Client: The target is a MerR family transcriptional regulator from Bradyrhizobium.

Target sequence: MKIDTNEEVFTSDKVAAAAGCSEATLRQWRNRYEFLENTVTGGMEVKRFSLSDICVVRAIKVLTDYGLSARDAISLANHPMGLRRLFAAFLSKSHRVQTLLSIRSSKSKNKTFEFSLFGPEHFYYEMERSGGVMTVLDLTVIAEHVFNHFEQQNKK

Starting minibinder: MSKLEYNVQLAADVAEEVLKEEPDPEKALNIVIEGYKEEPDDIAYGNGFDEFIERLKEEFYERQRR

Computed backbone of the complex, before any changes:
């Protein structure tokens, strides 16, 4: 049976390993930004994380490897729809083929980047409004990386 | 599907996830709607935010009846 995408069962060492970052890096991100801080009800000493939480951490890791600052990548977790909830919705819904995220420079002086969700059939529209350059994050690939990590461990 | 309908389906999916934490459907829907107000350009492809809201409400409550 699949783990519920919102069930908080993973320790931080498993989160870091599955996301492909060090625990020290994960701790630094959590300390500087409040994402994932309240994933454990009741303020327990050992924080636990959901599968969708791990996907958020993986997205941040991939974006920082690409060249975004941690501040800018973590601002994606503050997307108005809630990145954790987007991953949870995507993972639980089979009717949605792909959900892509565009990252493009902001015209606003208050923001570095704009983020938008789109489907593959809207690629040219999204590219045109991005002025011909955008970064695209494929949420399916992010989720598959995390899922495959745990599948490899379970084979032992 | 149109960009409007794509956004409606995605927003309804997220609203169902919000229901897991906020069991009042009206409050859950409002959380999602308030999020979109901060980024209205994601859905305003000539269709208007009001049209998105009407379609989202229709879709969300139709899902609740199933």

Consultant: All structures and binding effects here are computed estimates, untested by experiment.

Client: What do the binder mutations V18Q, in helix 1, and D42Y, in a loop, do?

Consultant: Neither original residue has assignable contacts, since the starting pose is uncertain. The calculation disfavors the mutant. Its pose is also unreliable, so contacts offer no explanation.

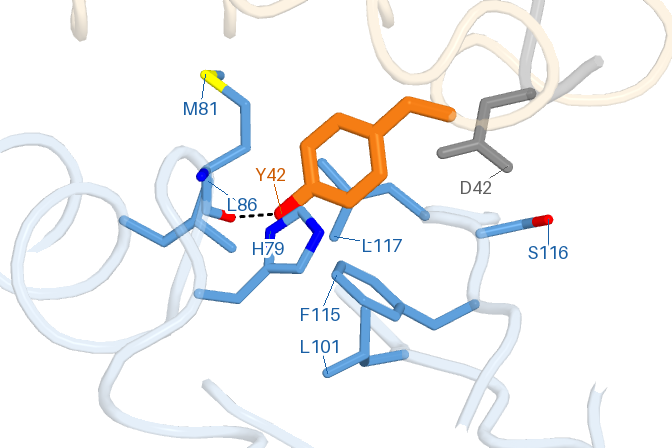
D42Y near target Phe115, Ser116 and Leu117, with the old side chain gray, the new orange and target residues blue. Throughout, dashed lines are the polar contacts of just the one model drawn; the text counts only contacts that most of the models share.

Client: And K3L with Y6F, in helix 1 of the starting design?

Consultant: Again, the old contacts are unknown. Predicted binding is stronger, making this the baseline. Leu3 meets target Phe118, His122 and Tyr125, while Phe6 lies against Thr99, Leu117, Phe118, Gly119 and His122. Shedding a charge and a hydroxyl probably suits this largely nonpolar patch, though neither mutation is isolated.

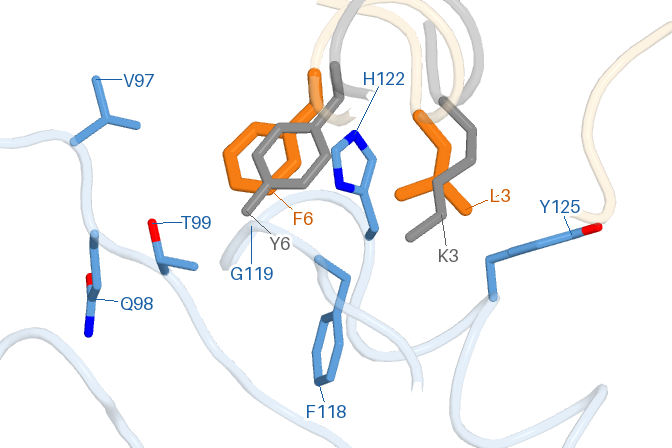
Y6F and K3L with target Thr99, Phe118, His122 and Tyr125.

Client: What about D13M with D42I?

Consultant: Asp13, in helix 1, forms a salt bridge with target Lys93. Asp42 pairs with target Arg104 and hydrogen-bonds to the Phe115 backbone. Predicted binding is essentially unchanged, so the baseline stays. Met13 contacts target Ala89, Phe90 and Lys93, and Ile42 lies along Phe115, Ser116 and Leu117. Packing may offset the lost salt bridges.

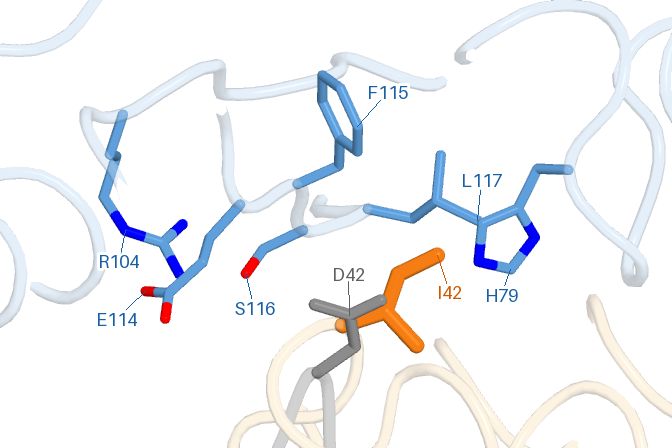
D42I beside target Arg104, Phe115, Ser116 and Leu117.

Client: How about D42N with K57R?

Consultant: Asp42 still pairs with target Arg104, while Lys57, in helix 3, has no lasting target contact. The modelled interface improves, and both mutations carry forward. Asn42 touches target Ser116 and hydrogen-bonds to the Leu117 backbone, and binder Glu39 reaches Met81. Arg57 makes no steady contact, so the neutral amide against the target strand is the likelier, though unproven, cause.

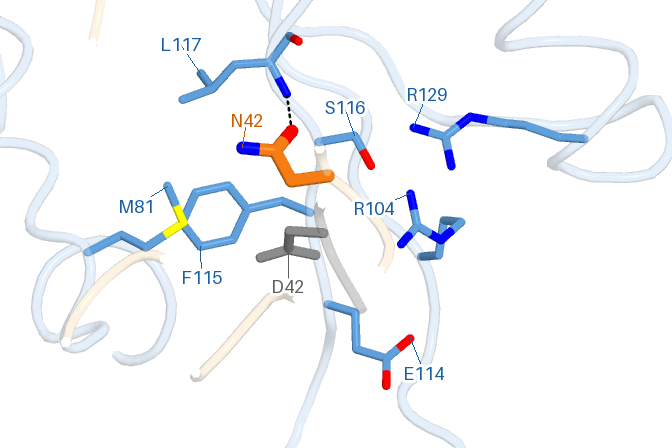
D42N among target Arg104, Ser116 and Leu117.

Client: What happens with E39M alone?

Consultant: This loop glutamate forms a salt bridge with target Lys111, hydrogen-bonds to His79 and the Phe115 backbone, and touches Met81. The calculation favors the mutant, which becomes the baseline. Met39 nestles against target Met81, Phe115 and Leu117, and binder Val14 and Val32 also reach Met81. Burying a flexible hydrophobic chain there apparently outweighs the lost polar bonds.

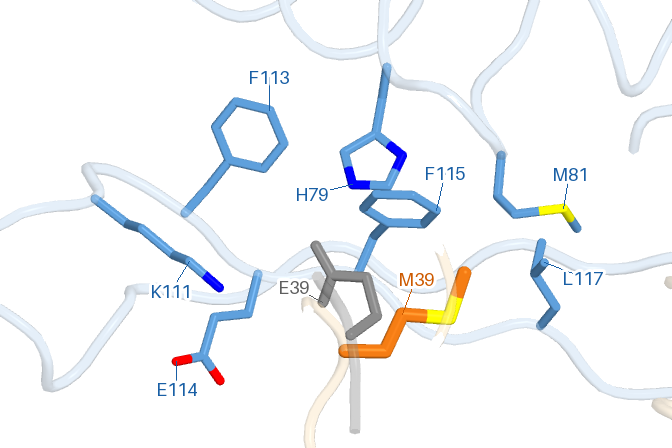
E39M with target Met81, Lys111, Phe115 and Leu117.

Client: And the loop mutations P40L and A44I?

Consultant: Pro40 only grazes target Glu114, and Ala44 grazes Arg129. The modelled interface deteriorates. Leu40 merely brushes target Phe115 and Ser116, and Ile44 still scarcely reaches Arg129. The added bulk finds little packing, and losing proline may loosen the loop.

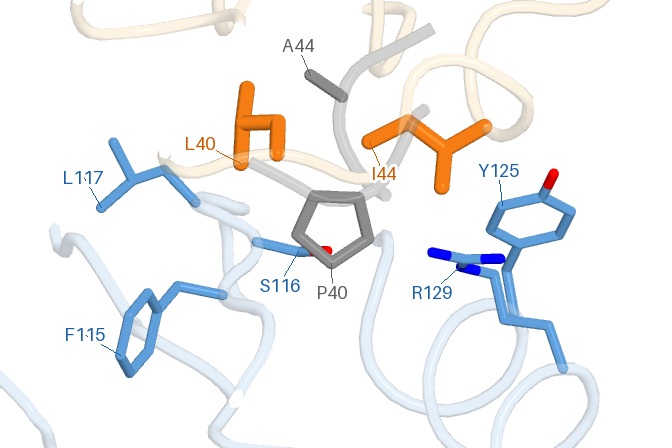
P40L and A44I near target Phe115, Ser116 and Arg129, with the old binder overlaid on the new pose.

Client: What about L3F with F6W?

Consultant: Leu3 contacts target Phe118, His122 and Tyr125; Phe6 contacts Thr99, Phe118, Gly119 and His122. The calculation shows no clear preference, and the baseline stands. Trp6 adds target Val97 and Leu117, but Phe3 loses Tyr125, and binder Asn7 loses its hydrogen bond to the Leu117 backbone. Gains and losses may cancel.

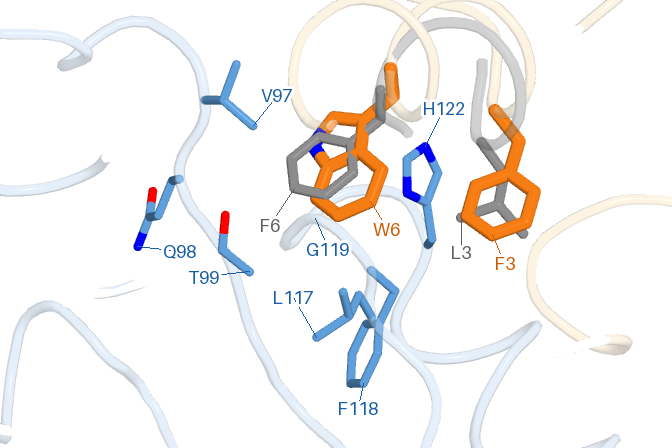
F6W and L3F against target Val97, Leu117, Phe118 and His122.

Client: What does D13L do?

Consultant: It removes the salt bridge to target Lys93. Predicted binding is much weaker. Leu13 hardly reaches target Ala89, so the charge pair seems to be lost without the compensating packing that methionine found.

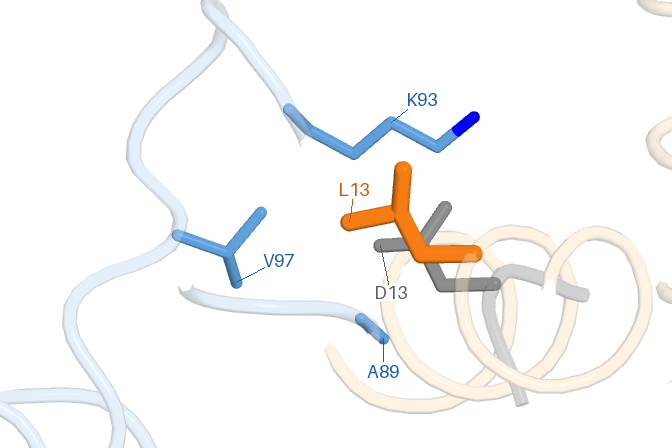
D13L near target Ala89 and Lys93.

Client: And F6H with P40L?

Consultant: Phe6 occupies the patch around target Phe118, while Pro40 skims Glu114. The modelled interface deteriorates sharply. His6 hydrogen-bonds to target Thr99 but loses Gly119 and His122, and Leu40 touches Ser116. A smaller, polar ring may suit this patch poorly, but P40L has appeared in another disfavored mutant and could contribute.

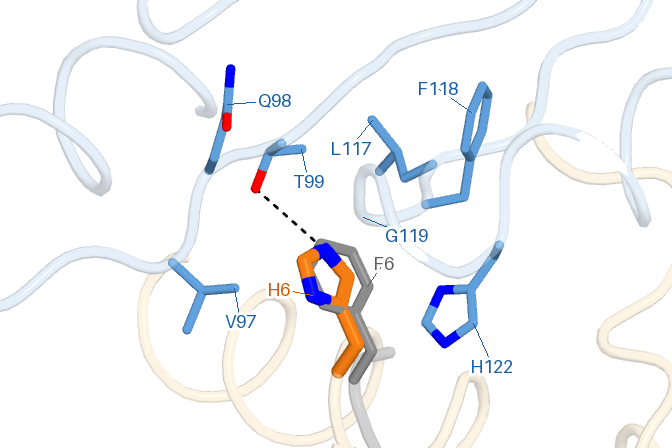
F6H with target Val97, Thr99 and Phe118.

Client: How does E17A with I43T fare?

Consultant: Glu17, in helix 1, lies over target Ala88 and Ala89 and hydrogen-bonds to Ser92. Loop residue Ile43 rests on target Arg129. The calculation strongly disfavors the pair. Ala17 keeps only Ala89, Thr43 has no persistent contact, and binder Leu10 loses target Leu86. Both replacements probably lack the necessary reach.

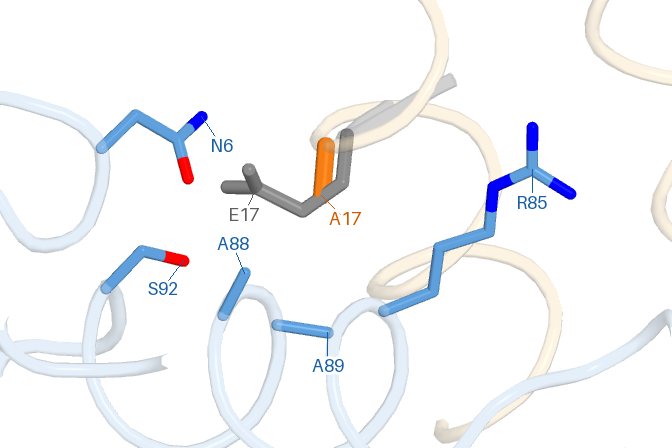
E17A beside target Ala88, Ala89 and Ser92.

Client: What about S2A with V32F?

Consultant: Ser2, near the N-terminus, brushes target His122, and Val32, in helix 2, sits against Met81. Predicted binding is far weaker. Both replacements keep those partners, but binder Leu10 loses target Leu86 and binder Glu38 loses its hydrogen bond to His79. The large ring may displace neighboring contacts, although S2A cannot be excluded.

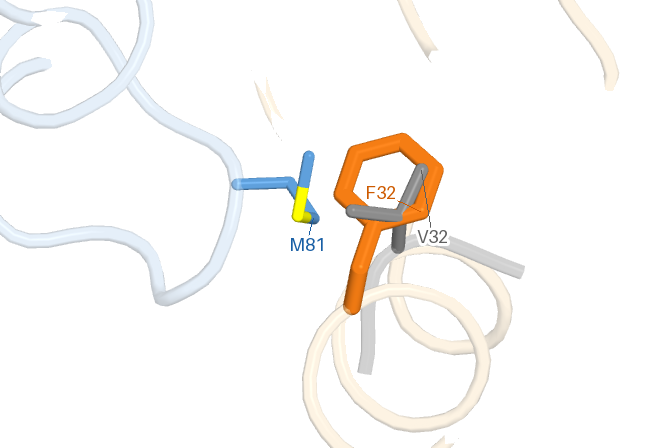
V32F next to target Met81.

Client: And L10M by itself?

Consultant: Leu10, in helix 1, rests against target Leu86 and Leu117. The mutant is disfavored by the calculation. Met10 leaves both for target Thr99, suggesting that leucine's branched shape fits better.

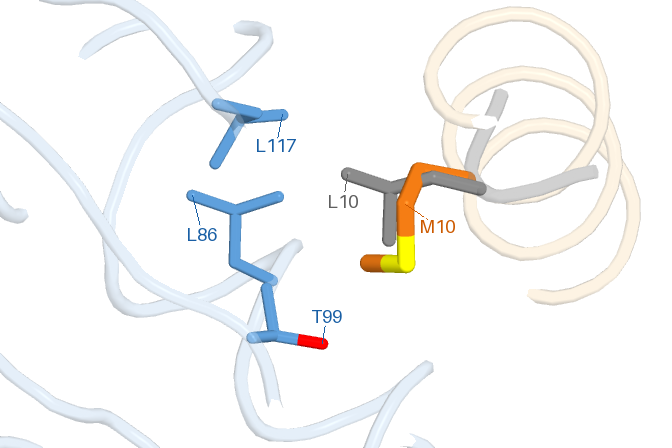
L10M among target Leu86, Thr99 and Leu117.

Client: What if L10M comes with E38R?

Consultant: Leu10 has those same partners. Glu38, in helix 2, hydrogen-bonds to target His79 and, through its backbone, to Lys111. Predicted binding is weaker. Met10 touches target Thr99 and Leu117 but again misses Leu86, while Arg38 trades His79 for Pro80. A positive charge near Lys111 may be unhelpful, but L10M alone could explain the decline.

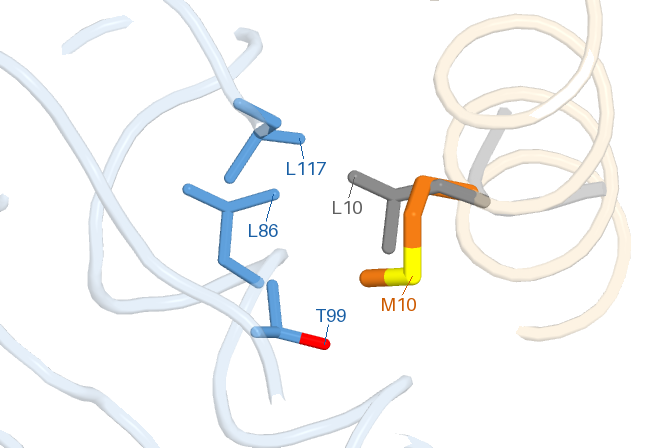
L10M, from the mutant with E38R, beside target Leu86, Thr99 and Leu117.

Client: How about L3S with E38D?

Consultant: Leu3 covers target Phe118, His122 and Tyr125, and Glu38 bonds to His79 and Lys111. The modelled interface improves, giving a new baseline. Ser3 keeps only His122, which binder Ile43 now also touches. Asp38 retains its predecessor's hydrogen bonds, packs against His79 and adds a salt bridge with Lys111. The shorter acid plausibly places its charge better, though its effect is not isolated.

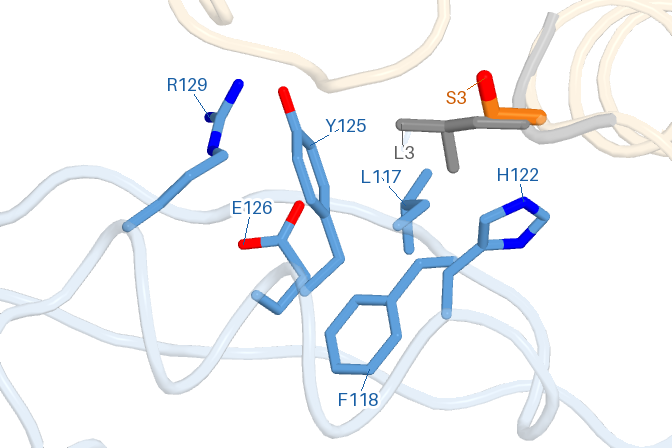
L3S near target Phe118, His122 and Tyr125.

Client: And S3L with V32I?

Consultant: Ser3 touches target His122, and Val32 touches Met81. Predicted binding barely moves, so the baseline is kept. Leu3 regains target Phe118 and Tyr125, Ile32 stays on Met81, and binder Ile43 loses His122. Leucine's extra packing seems dispensable, which points toward E38D as the source of the preceding gain.

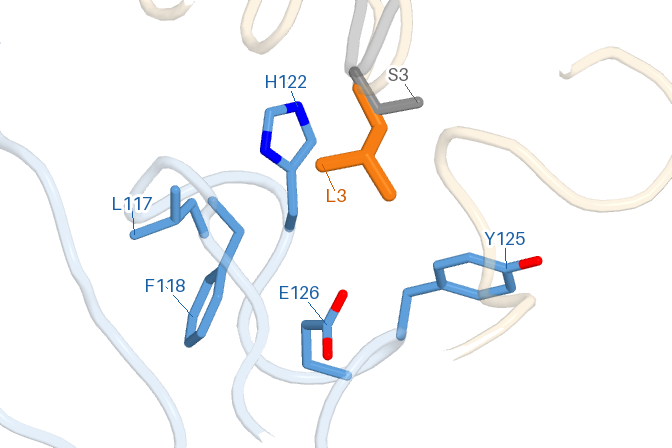
S3L with target Phe118, His122 and Tyr125.

Client: What about D13L with D41Q?

Consultant: Asp13 pairs with target Lys93. Loop residue Asp41 pairs with target Arg104, and its backbone bonds to Arg129. The calculation disfavors this mutant. Leu13 now packs against target Ala89, Phe90 and Lys93, and Gln41 adds a hydrogen bond to Arg129. These apparently cannot repay the lost salt bridges and binder Asn7's lost bond to target Leu117.

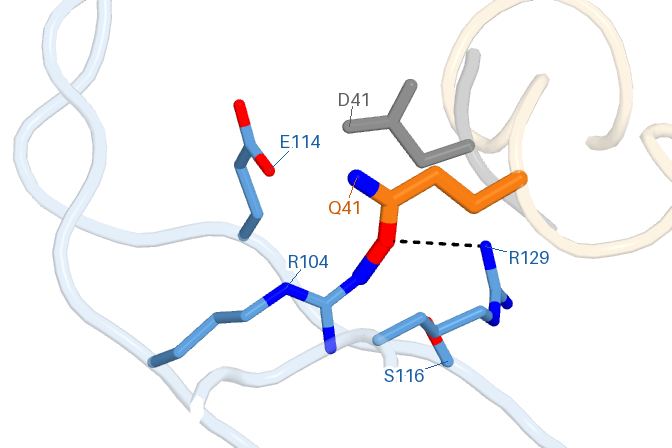
D41Q near target Arg104 and Arg129.

Client: And D13I with Y36L?

Consultant: Asp13 has its Lys93 salt bridge, and Tyr36, in helix 2, leans on target Met81. The modelled interface deteriorates. Ile13 contacts target Ala89 and His95, while Leu36 keeps Met81. Losing the charge pair is a plausible cause, though the smaller Leu36 may contribute.

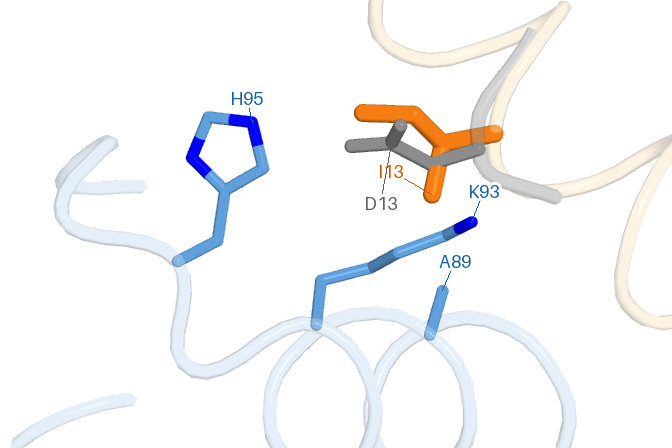
D13I among target Ala89, Lys93 and His95.

Client: Which design is best overall?

Consultant: The one carrying K3S, Y6F, E38D, E39M, D42N and K57R. Its predicted binding is far stronger than the start's, and its modelled pose is confident.

Final sequence: MSSLEFNVQLAADVAEEVLKEEPDPEKALNIVIEGYKDMPDNIAYGNGFDEFIERLREEFYERQRR

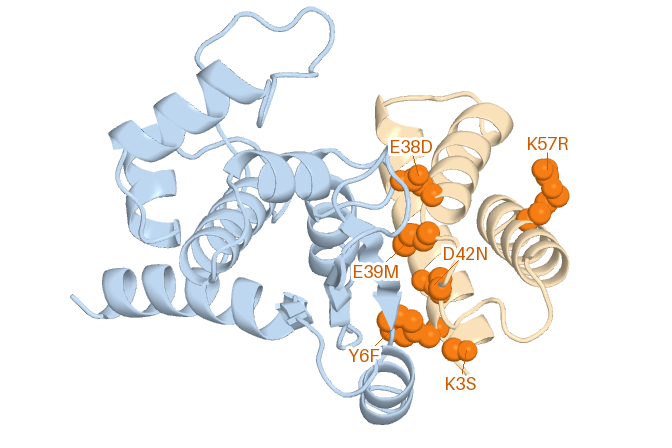
The final complex, with the target pale blue, the binder pale orange and side chains that differ from the start as orange spheres.

Client: What does this target want from a binder?

Consultant: The predictions favor a hydrophobic center: a large aromatic at binder position 6 against target Phe118, leucine at 10 against Leu86 and Leu117, and methionine at 39 against Met81, Phe115 and Leu117. Valine or isoleucine at 32 and Tyr36 also cover Met81, and Ile43 meets target His122 and Tyr125.

Around that center, they favor binder acids: Asp13 facing target Lys93, Glu17 facing Ser92, Asp38 facing His79 and Lys111, and Asp41 facing Arg104. Position 3 tolerates varied sizes. Asn42 arrived with a gain but has no steady contact in the final model.

They argue against methionine at 10 and leucine at 13. On weaker evidence from paired mutations, they also discourage isoleucine at 13, histidine at 6, phenylalanine at 32, leucine in place of Pro40, and shorter side chains at 17 and 43.